# Tuning a minibinder against bacterial inosine-5'-monophosphate dehydrogenase

The target is bacterial inosine-5'-monophosphate dehydrogenase, possibly just one domain of it.

Target sequence: MQSTTVKDWMKDLVVFINPDATVTEGLALMRHRYSDSLIIEKTSDNAAYGIVTSIDISDKIVAQGKNPAETKMRELMVSPVITVPLNMVIGECADLMLKHHIHHLPVADNSGNIVGMISSSDFLVVAEAMGTNFKERSLH

Starting binder: MLKIKIKGEEQDATPIVKRAIRIFLKEGRKEITPGKVWTLMYYMVEYDGMDPDLKEEGLRELIKNFDELKKIFEEVKNE

The predicted pose of the binder on its target:
């Protein structure tokens, strides 16, 4: 049974890491979980989630000559994270990602909890496998 | 029976998928959606030793056969 919203197409295995973890620990977690993004957990001092991608790490660590064993995730993260709601129509989500060059979008519920993730590459794999052309698909 | 085609060879994925579904349910999930097939693939790689290089091909095949996957999901859920 097919669905037309973010809820049905999102990956629900979201990988979280503490903002005080090192970049080395973040890279190991990404490798272990087969993920190219991490959600940076809230703390008592910072009530907003962050996000770090493997490309962000490559760009910031390599380009700036930083030592990943001595750099913390909070130093690289983008915070607050931008999210999309569960009920967003898939075509709208795909258009937003492509138009604005966003490759990783966490999905939040009505309480602000991160409950899923859409990446542009994963999204295209699912869409291709379902034989879906977004312009030709009946959404109702 | 969940038959999928990997590298041109048809295989019965039912046993490995059932094991992944049991982990999936133990982790508190109640439903399967196309997007959540990613999590089943992760469990198959992590706990059954599936070749991680086959993850995308396996994902495509499971999604192509989603109706049968969903039947198996409900079967395991009702065990």
């Amino acid at each position: 049974m097919q669905s037309t919203t973010v809820k049905d197409w999102m990956k629900d295995l979201v990988v979280f890491i503490n903002p005080d973890a090192t970049v080395t620990e973040g890279l190991a977690l990404m490798r272990h979980r087969y993920s190219d993004s991490l959600i940076i957990e809230k703390t008592s001092d910072n009530a907003a989630y962050g996000i770090v991608t493997s490309i962000d790490i490559s760009d910031k660590i390599v380009a700036q000559g930083k030592n990943p064993a001595e750099t913390k995730m909070r130093e690289l993260m983008v915070s607050p994270v931008i999210t999309v709601p569960l009920n967003m129509v898939i075509g709208e989500c795909a258009d937003l990602m492509l138009k604005h060059h966003i490759h990783h979008l966490p999905v939040a519920d009505n309480s602000g909890n991160i409950v899923g993730m859409i990446s542009s590459s994963d999204f295209l794999v699912v869409a291709e496998a379902m034989g879906t052309n977004f312009k030709e698909r009946s959404l109702h | 029976m969940l038959k999928i085609k990997i590298k041109g060879e048809e295989q019965d994925a039912t046993p490995i998928v059932k094991r992944a579904i049991r982990i999936f349910l133990k982790e508190g999930r109640k439903e399967i959606t196309p997007g959540k097939v990613w999590t089943l693939m992760y469990y198959m790689v992590e706990y059954d030793g599936m070749d991680p290089d086959l993850k995308e091909e396996g994902l495509r095949e499971l999604i192509k056969n989603f109706d049968e996957l969903k039947k198996i999901f409900e079967e395991v859920k009702n065990e």

Nothing here is measured in a lab: the structures and the effect of each substitution are all computed predictions.

## 1. R29F

R29F is a predicted regression from the incumbent, which for now is the starting design. The binder's Arg29 sits in a loop, where it lies against the target's Asp12 and forms a salt bridge with it. With Phe there, the complex cannot be placed reliably. A likely reason is that an aromatic ring offers a carboxylate none of the charged hydrogen bonding that Arg does.

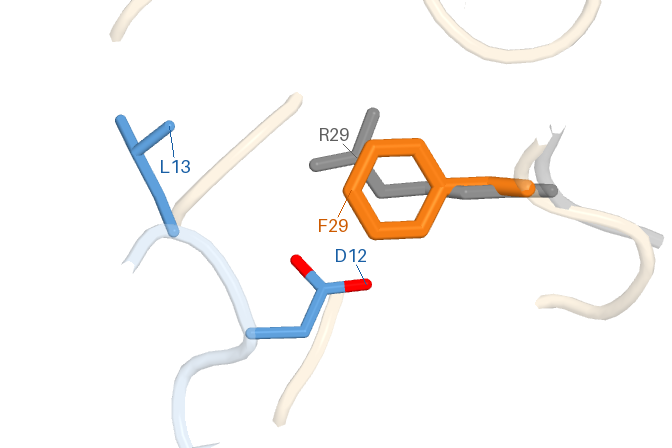
R29F laid onto the earlier design's pose near target Asp12 and Leu13, with the old side chain gray, the new one orange and target residues blue. Dashes in these pictures mark polar contacts in a single prediction; the description keeps to bonds found in a majority of the models.

## 2. Y42F

Applied to this binder, Y42F is predicted to be neutral for binding. Tyr42, on the binder's helix 2, rests on the target's Leu13, Arg33 and Tyr34. Phe keeps Leu13 and Tyr34 but loses Arg33, while the binder's Phe66 picks up the target's Met1. The hydroxyl appears dispensable, and the incumbent stays.

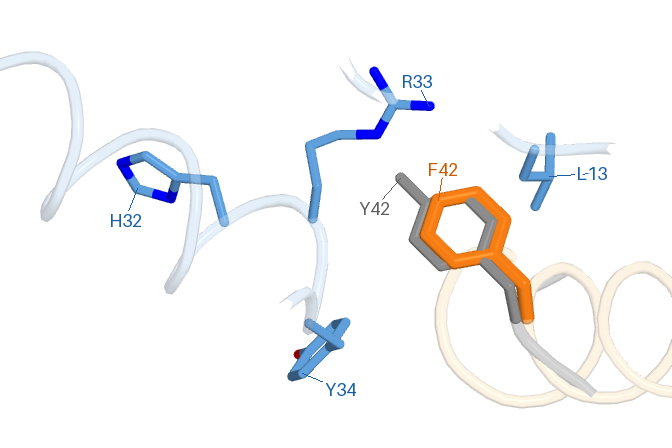
Y42F with target Leu13, His32, Arg33 and Tyr34.

## 3. K36I

By the model's reckoning, the K36I variant is a weaker binder than the incumbent. Lys36, early in the binder's helix 2, leans on the target's Asp12, and the Ile variant has no dependable bound arrangement. A branched, purely hydrophobic side chain is probably a poor neighbor for that carboxylate.

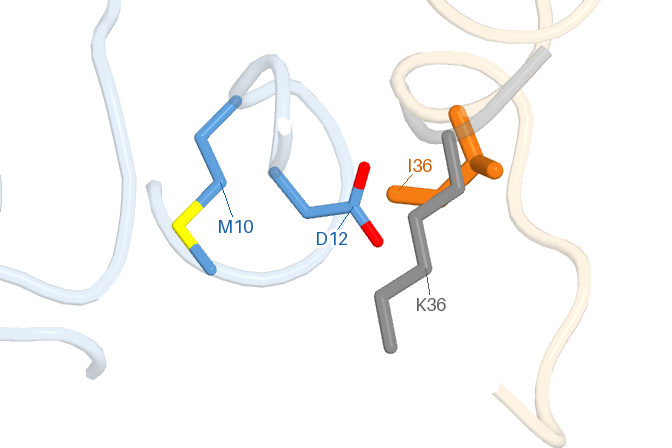
K36I with target Met10 and Asp12.

## 4. K55L

One would expect the K55L variant to bind more tightly than the incumbent. Lys55, on the binder's helix 3, has no consistent contact with the target, whereas Leu reaches the target's Tyr34. The binder's Trp38 also gains Tyr34, giving up the target's Asp122 and Val125.

Leu suits an aromatic neighbor, so the gain plausibly comes from a better nonpolar cluster around that ring, though the direct contact cannot be separated from the change at Trp38. K55L is carried forward.

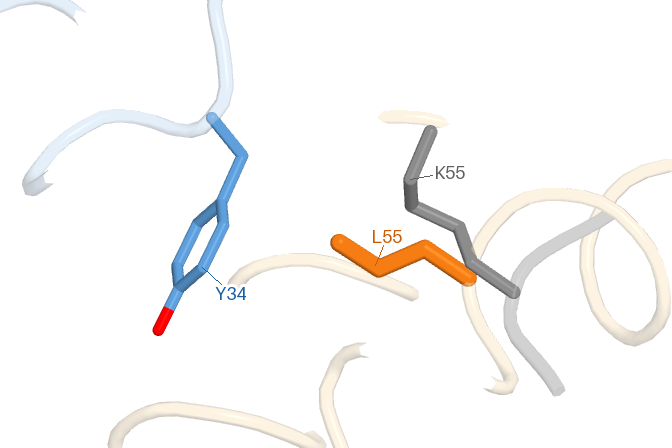
K55L with target Tyr34.

## 5. K36S

There is reason to expect that K36S, added to K55L, makes binding weaker. The binder's Lys36 lies along the target's Asp12, but the much shorter Ser only grazes it. In this background, Ser seems to give up a useful contact without supplying a replacement, so Lys stays.

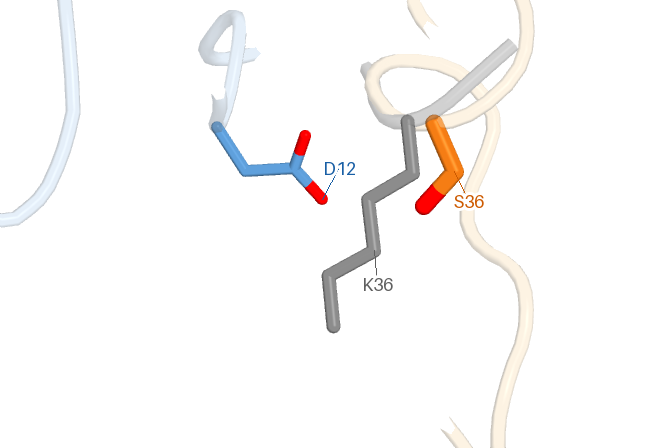
K36S with target Asp12.

## 6. R29K

For R29K, the prediction is a step down from the incumbent. Like Arg, the binder's Lys29 sits against the target's Asp12 and makes a salt bridge to it. The differences show up elsewhere: the binder's Pro34 and Ile63 both lose the target's Trp9, and Ile63 gains the target's Val126 and Met130.

Positive charge alone is evidently not enough. The reach and hydrogen-bonding geometry of the guanidinium group may help seat the rest of the binder.

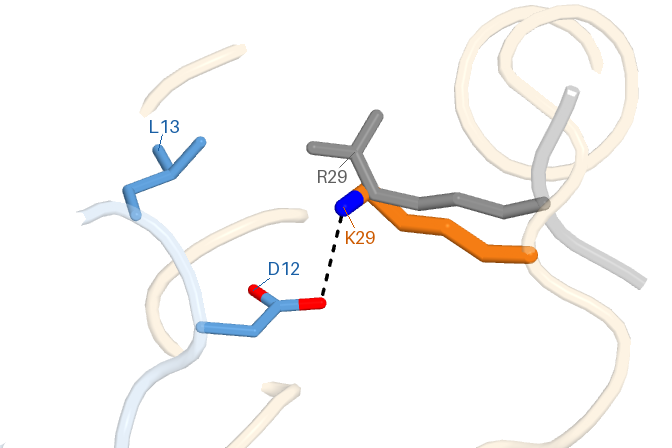
R29K with target Asp12 and Leu13.

## 7. L59R

L59R is predicted to benefit binding. Leu59, on the binder's helix 3, makes no lasting contact with the target. Arg forms a salt bridge with the target's Asp122 and lies against Val125, the two residues that the binder's Trp38 left with K55L.

Arg fits such a mixed surface because it has a nonpolar stem and a charged tip. It also comes close to the target's positively charged Lys11, but the new contacts apparently outweigh any repulsion. The incumbent becomes K55L+L59R.

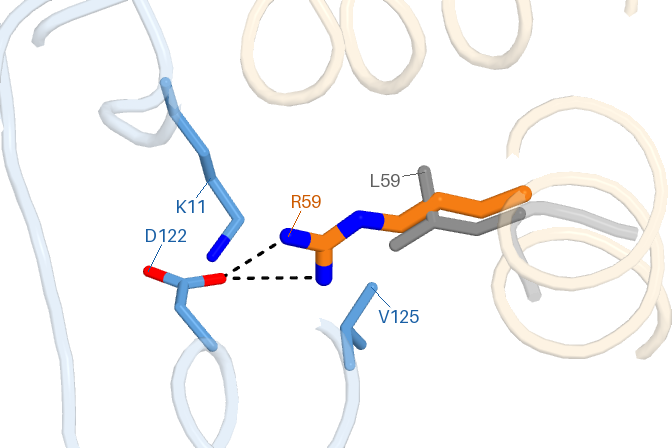
L59R with target Lys11, Asp122 and Val125.

## 8. R29F

On the K55L+L59R background, the model makes R29F a far weaker binder than the incumbent. This time the binder's Phe29 can be placed against the target's Asp12, but the salt bridge from Arg29 is gone. The binder's Lys36 forms its own bridge to Asp12, which does not rescue the variant. As with R29K, simply having a cation near Asp12 seems to be no substitute for Arg29.

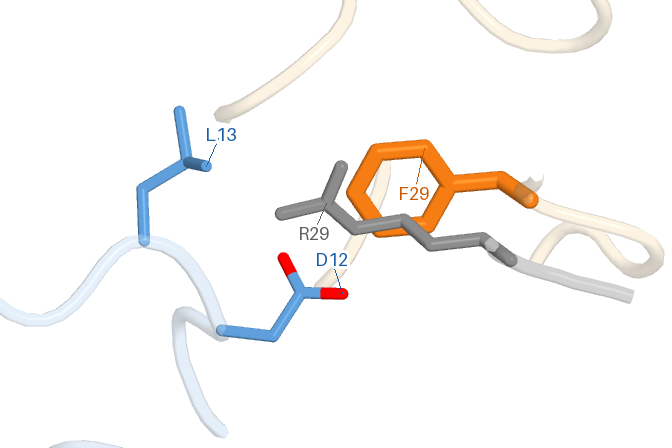
R29F with target Asp12 and Leu13.

## 9. K36S

One would expect K36S, on this same background, to bind about as tightly as the incumbent. In place of the packing by Lys36, the binder's Ser36 now hydrogen bonds to the target's Asp12. The binder's Arg29 adds a hydrogen bond to the Asp12 backbone, and its Glu31 pairs with the target's Lys7.

These contacts may explain why a substitution that costs something before L59R is tolerated after it. A result at one position can depend on the rest of the binder. With no gain, Lys36 remains.

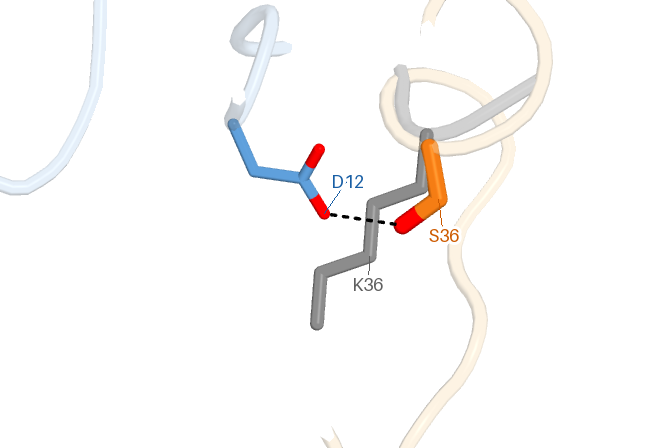
K36S with target Asp12.

## 10. Y42R

There is reason to expect that Y42R leaves binding neither stronger nor weaker. In the incumbent, the binder's Tyr42 touches the target's Leu13, Arg33 and Tyr34 and hydrogen bonds to Arg33. Arg keeps the same neighbors and bonds to the Arg33 backbone, at the price of putting two positive charges close together. The binder's Trp38 loses the target's Leu13.

Taken with Y42F, this suggests that position 42 needs a sizable side chain covering the patch more than a particular functional group. Tyr stays.

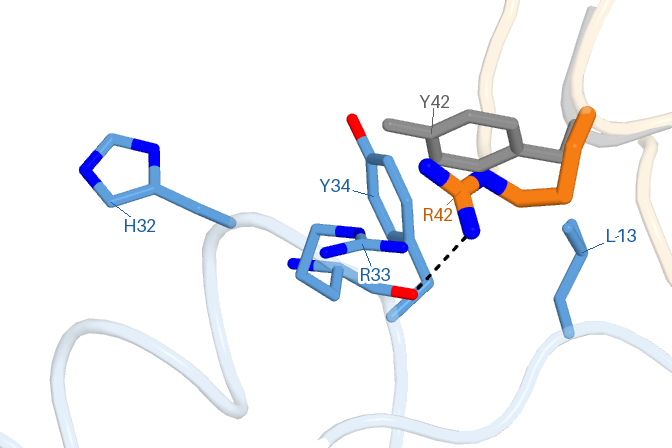
Y42R with target Leu13, His32, Arg33 and Tyr34.

## 11. I63V

I63V comes out as a predicted improvement on the incumbent. Ile63, on the binder's helix 3, contacts the target's Met1 and Val125. Val, one carbon smaller, keeps Val125 and trades Met1 for Trp9. Elsewhere, the binder's Glu31 gains a salt bridge with the target's Lys7.

The smaller side chain may nestle better between Trp9 and Val125. The Glu31 bridge could contribute, but it also appears in the neutral K36S variant, so it is a doubtful explanation by itself. The incumbent is now K55L+L59R+I63V.

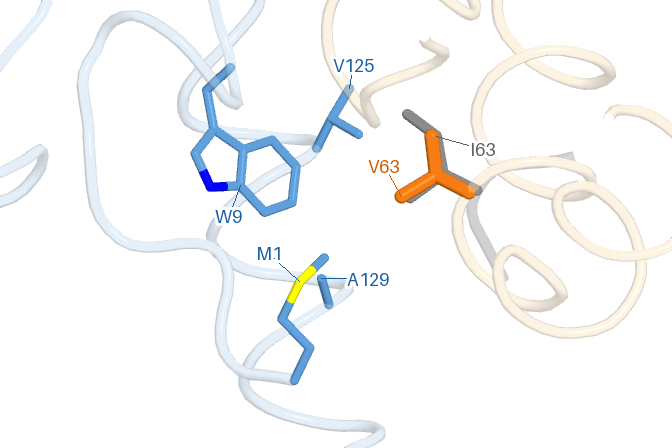
I63V with target Met1, Trp9, Val125 and Ala129.

## 12. R29F

Applied to this updated binder, R29F is predicted to be strongly detrimental. The binder's Phe29 still touches the target's Asp12 without the salt bridge, and the binder's Lys36 again steps in to pair with it. The link from binder Glu31 to target Lys7 is lost as well. Gains on helix 3 apparently do not relieve the need for Arg in this loop.

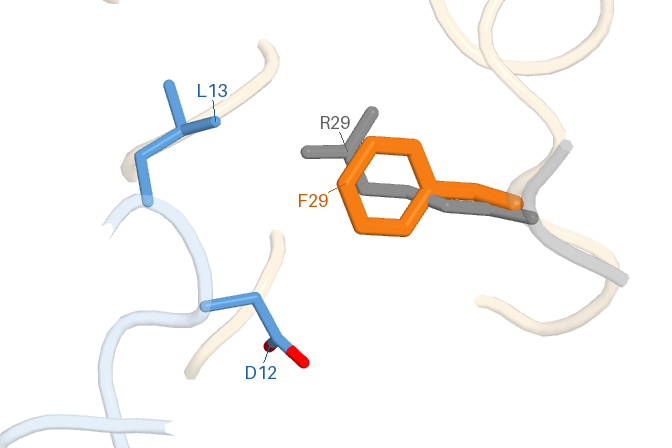
R29F with target Asp12 and Leu13.

## 13. R59I

By the model's reckoning, R59I binds more weakly than the incumbent. Ile at binder position 59 keeps the contact with the target's Val125 and removes the like-charge encounter with Lys11, but it cannot form the salt bridge to Asp122. Since both Leu and Ile fall short of Arg, that bridge is probably the main value of this position.

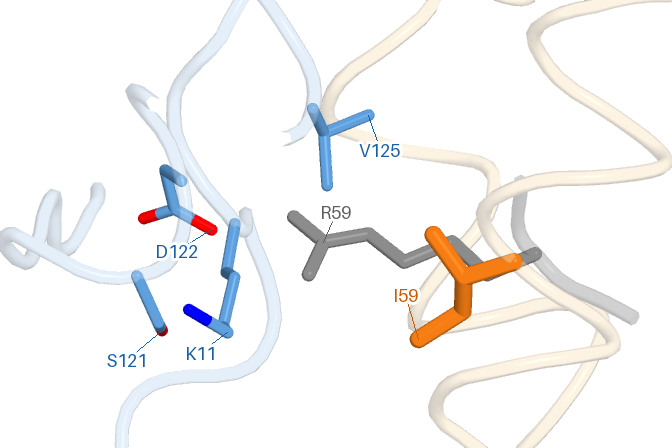
R59I with target Lys11, Ser121, Asp122 and Val125.

## 14. T33H

One would expect the T33H variant to hold the target less tightly than the incumbent. Thr33, in the binder loop just before helix 2, sits against the target's Asp8 and hydrogen bonds to its backbone. His keeps the contact but loses the bond. Although imidazole can form hydrogen bonds, it likely cannot put a polar atom where the short Thr side chain does.

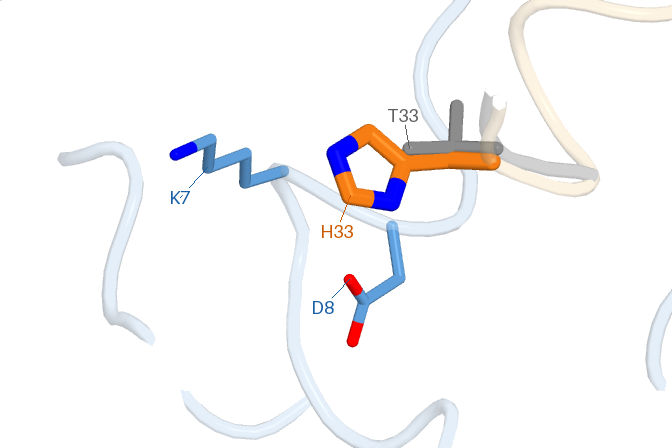
T33H with target Lys7 and Asp8.

## 15. E46I

E46I can be expected to make no real difference to binding. Glu46, on the binder's helix 2, only brushes the target's His32 and Tyr34, and Ile only brushes Tyr34. The position seems too peripheral for extra hydrophobicity to pay off, and the incumbent is unchanged.

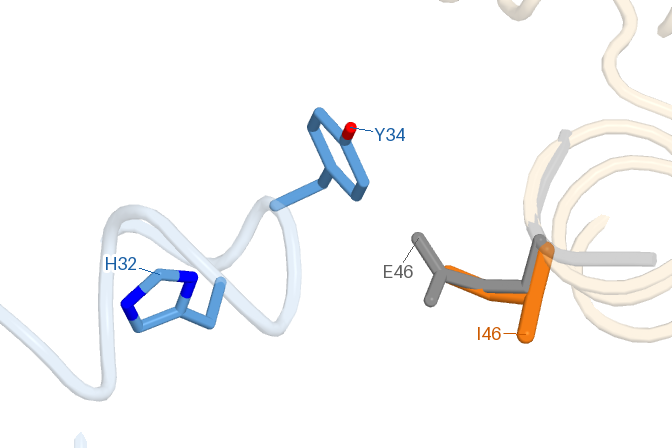
E46I with target His32 and Tyr34.

## 16. G35W

G35W is a large predicted regression from the incumbent. Gly35, near the start of the binder's helix 2, makes a backbone-to-backbone hydrogen bond with the target's Asp8. With Trp, no trustworthy complex emerges. Such a bond brings the two main chains very close, so there is probably no room for an indole ring.

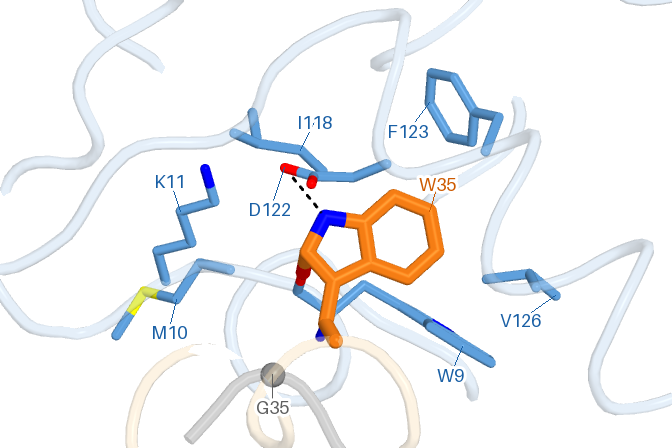
G35W with target Trp9, Met10, Lys11, Ile118, Asp122, Phe123 and Val126.

## 17. K70Y

K70Y is predicted to be neutral for binding. Position 70 is on the binder's helix 4, and neither Lys nor Tyr keeps a steady hold on the target from there. An aromatic ring presumably adds little without a surface to rest on, so Lys stays.

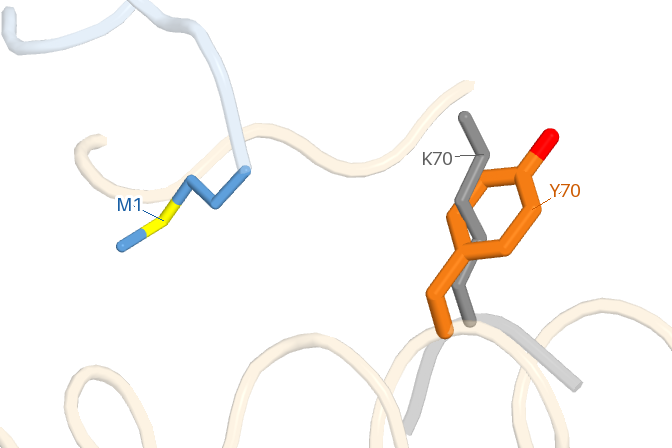
K70Y with target Met1.

## 18. R60D

The model rates the R60D variant a much weaker binder than the incumbent. Arg60, on the binder's helix 3, lies against the target's Glu128 and forms a salt bridge with it. The Asp variant cannot be positioned on the target with confidence. Reversing the charge likely turns attraction into repulsion, and the short side chain would also give up the packing.

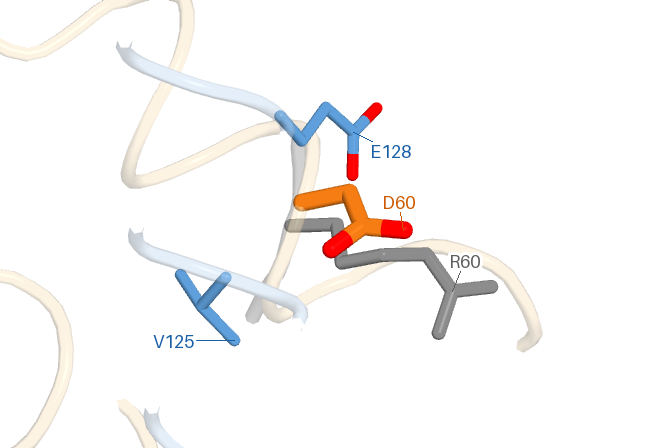
R60D laid onto the earlier design's pose near target Val125 and Glu128.

## 19. P34A

One would expect P34A to bind far more weakly than the incumbent. Pro34 opens the binder's helix 2 and rests on the target's Ser3 and Trp9, while the Ala variant has no convincing bound arrangement. Proline rings pack well on aromatics and restrain the backbone. Ala may therefore cost both the Trp9 contact and the shape that presents the binder's Thr33 and Gly35 to the target's Asp8.

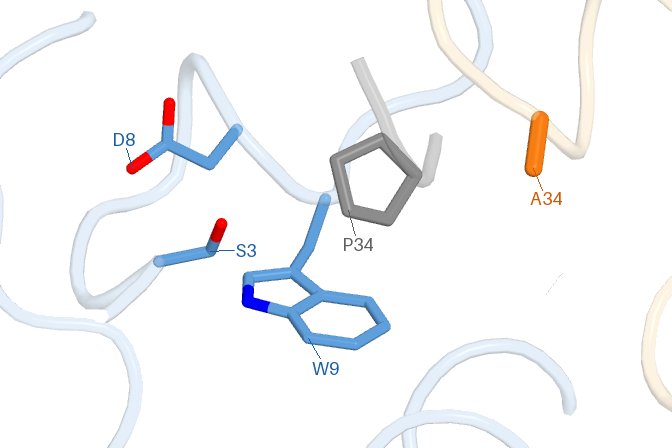
P34A laid onto the earlier design's pose near target Ser3, Asp8 and Trp9.

## What this target wants from a binder

The best design is K55L+L59R+I63V, with all three substitutions on helix 3. It is predicted to bind far better than the starting design, and its interface is modelled with confidence.

Final binder: MLKIKIKGEEQDATPIVKRAIRIFLKEGRKEITPGKVWTLMYYMVEYDGMDPDLLEEGRRELVKNFDELKKIFEEVKNE

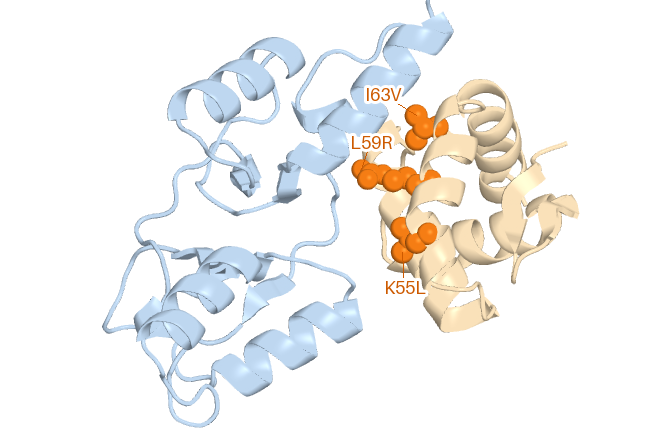
The whole final complex, with the target pale blue, the binder pale orange and the side chains that differ from the start as orange spheres.

The predictions favor Arg at binder positions 29, 59 and 60, paired with the target's Asp12, Asp122 and Glu128 respectively. At 29, even Lys falls short. They also favor a close fit against the target's Asp8 and Trp9, supplied by the binder's Thr33 with its hydrogen bond, Pro34 with its ring and Gly35 with no side chain at all. Beside the target's Asp12, binder position 36 does best kept polar: Lys is the safer choice, and Ser is tolerated only in the background containing Arg59.

Among nonpolar residues, the predictions favor Val over Ile at binder position 63, against the target's Trp9 and Val125. They favor Leu over Lys at 55, although its direct contact with the target's Tyr34 is not a steady feature of the final model. The binder's Trp38, Tyr42, Val45 and Pro52 cover that tyrosine, and the binder's Thr39 hydrogen bonds to the target's Asp12. Of these, only position 42 is varied here, and it accepts Phe or Arg.

The changes to avoid, on these predictions, are removing or reversing the charge of the three binder arginines, putting bulk at 33 or 35, trading Pro34 for Ala, and placing a hydrophobe such as Ile at 36. Making peripheral binder positions 46 and 70 more hydrophobic brings no predicted gain.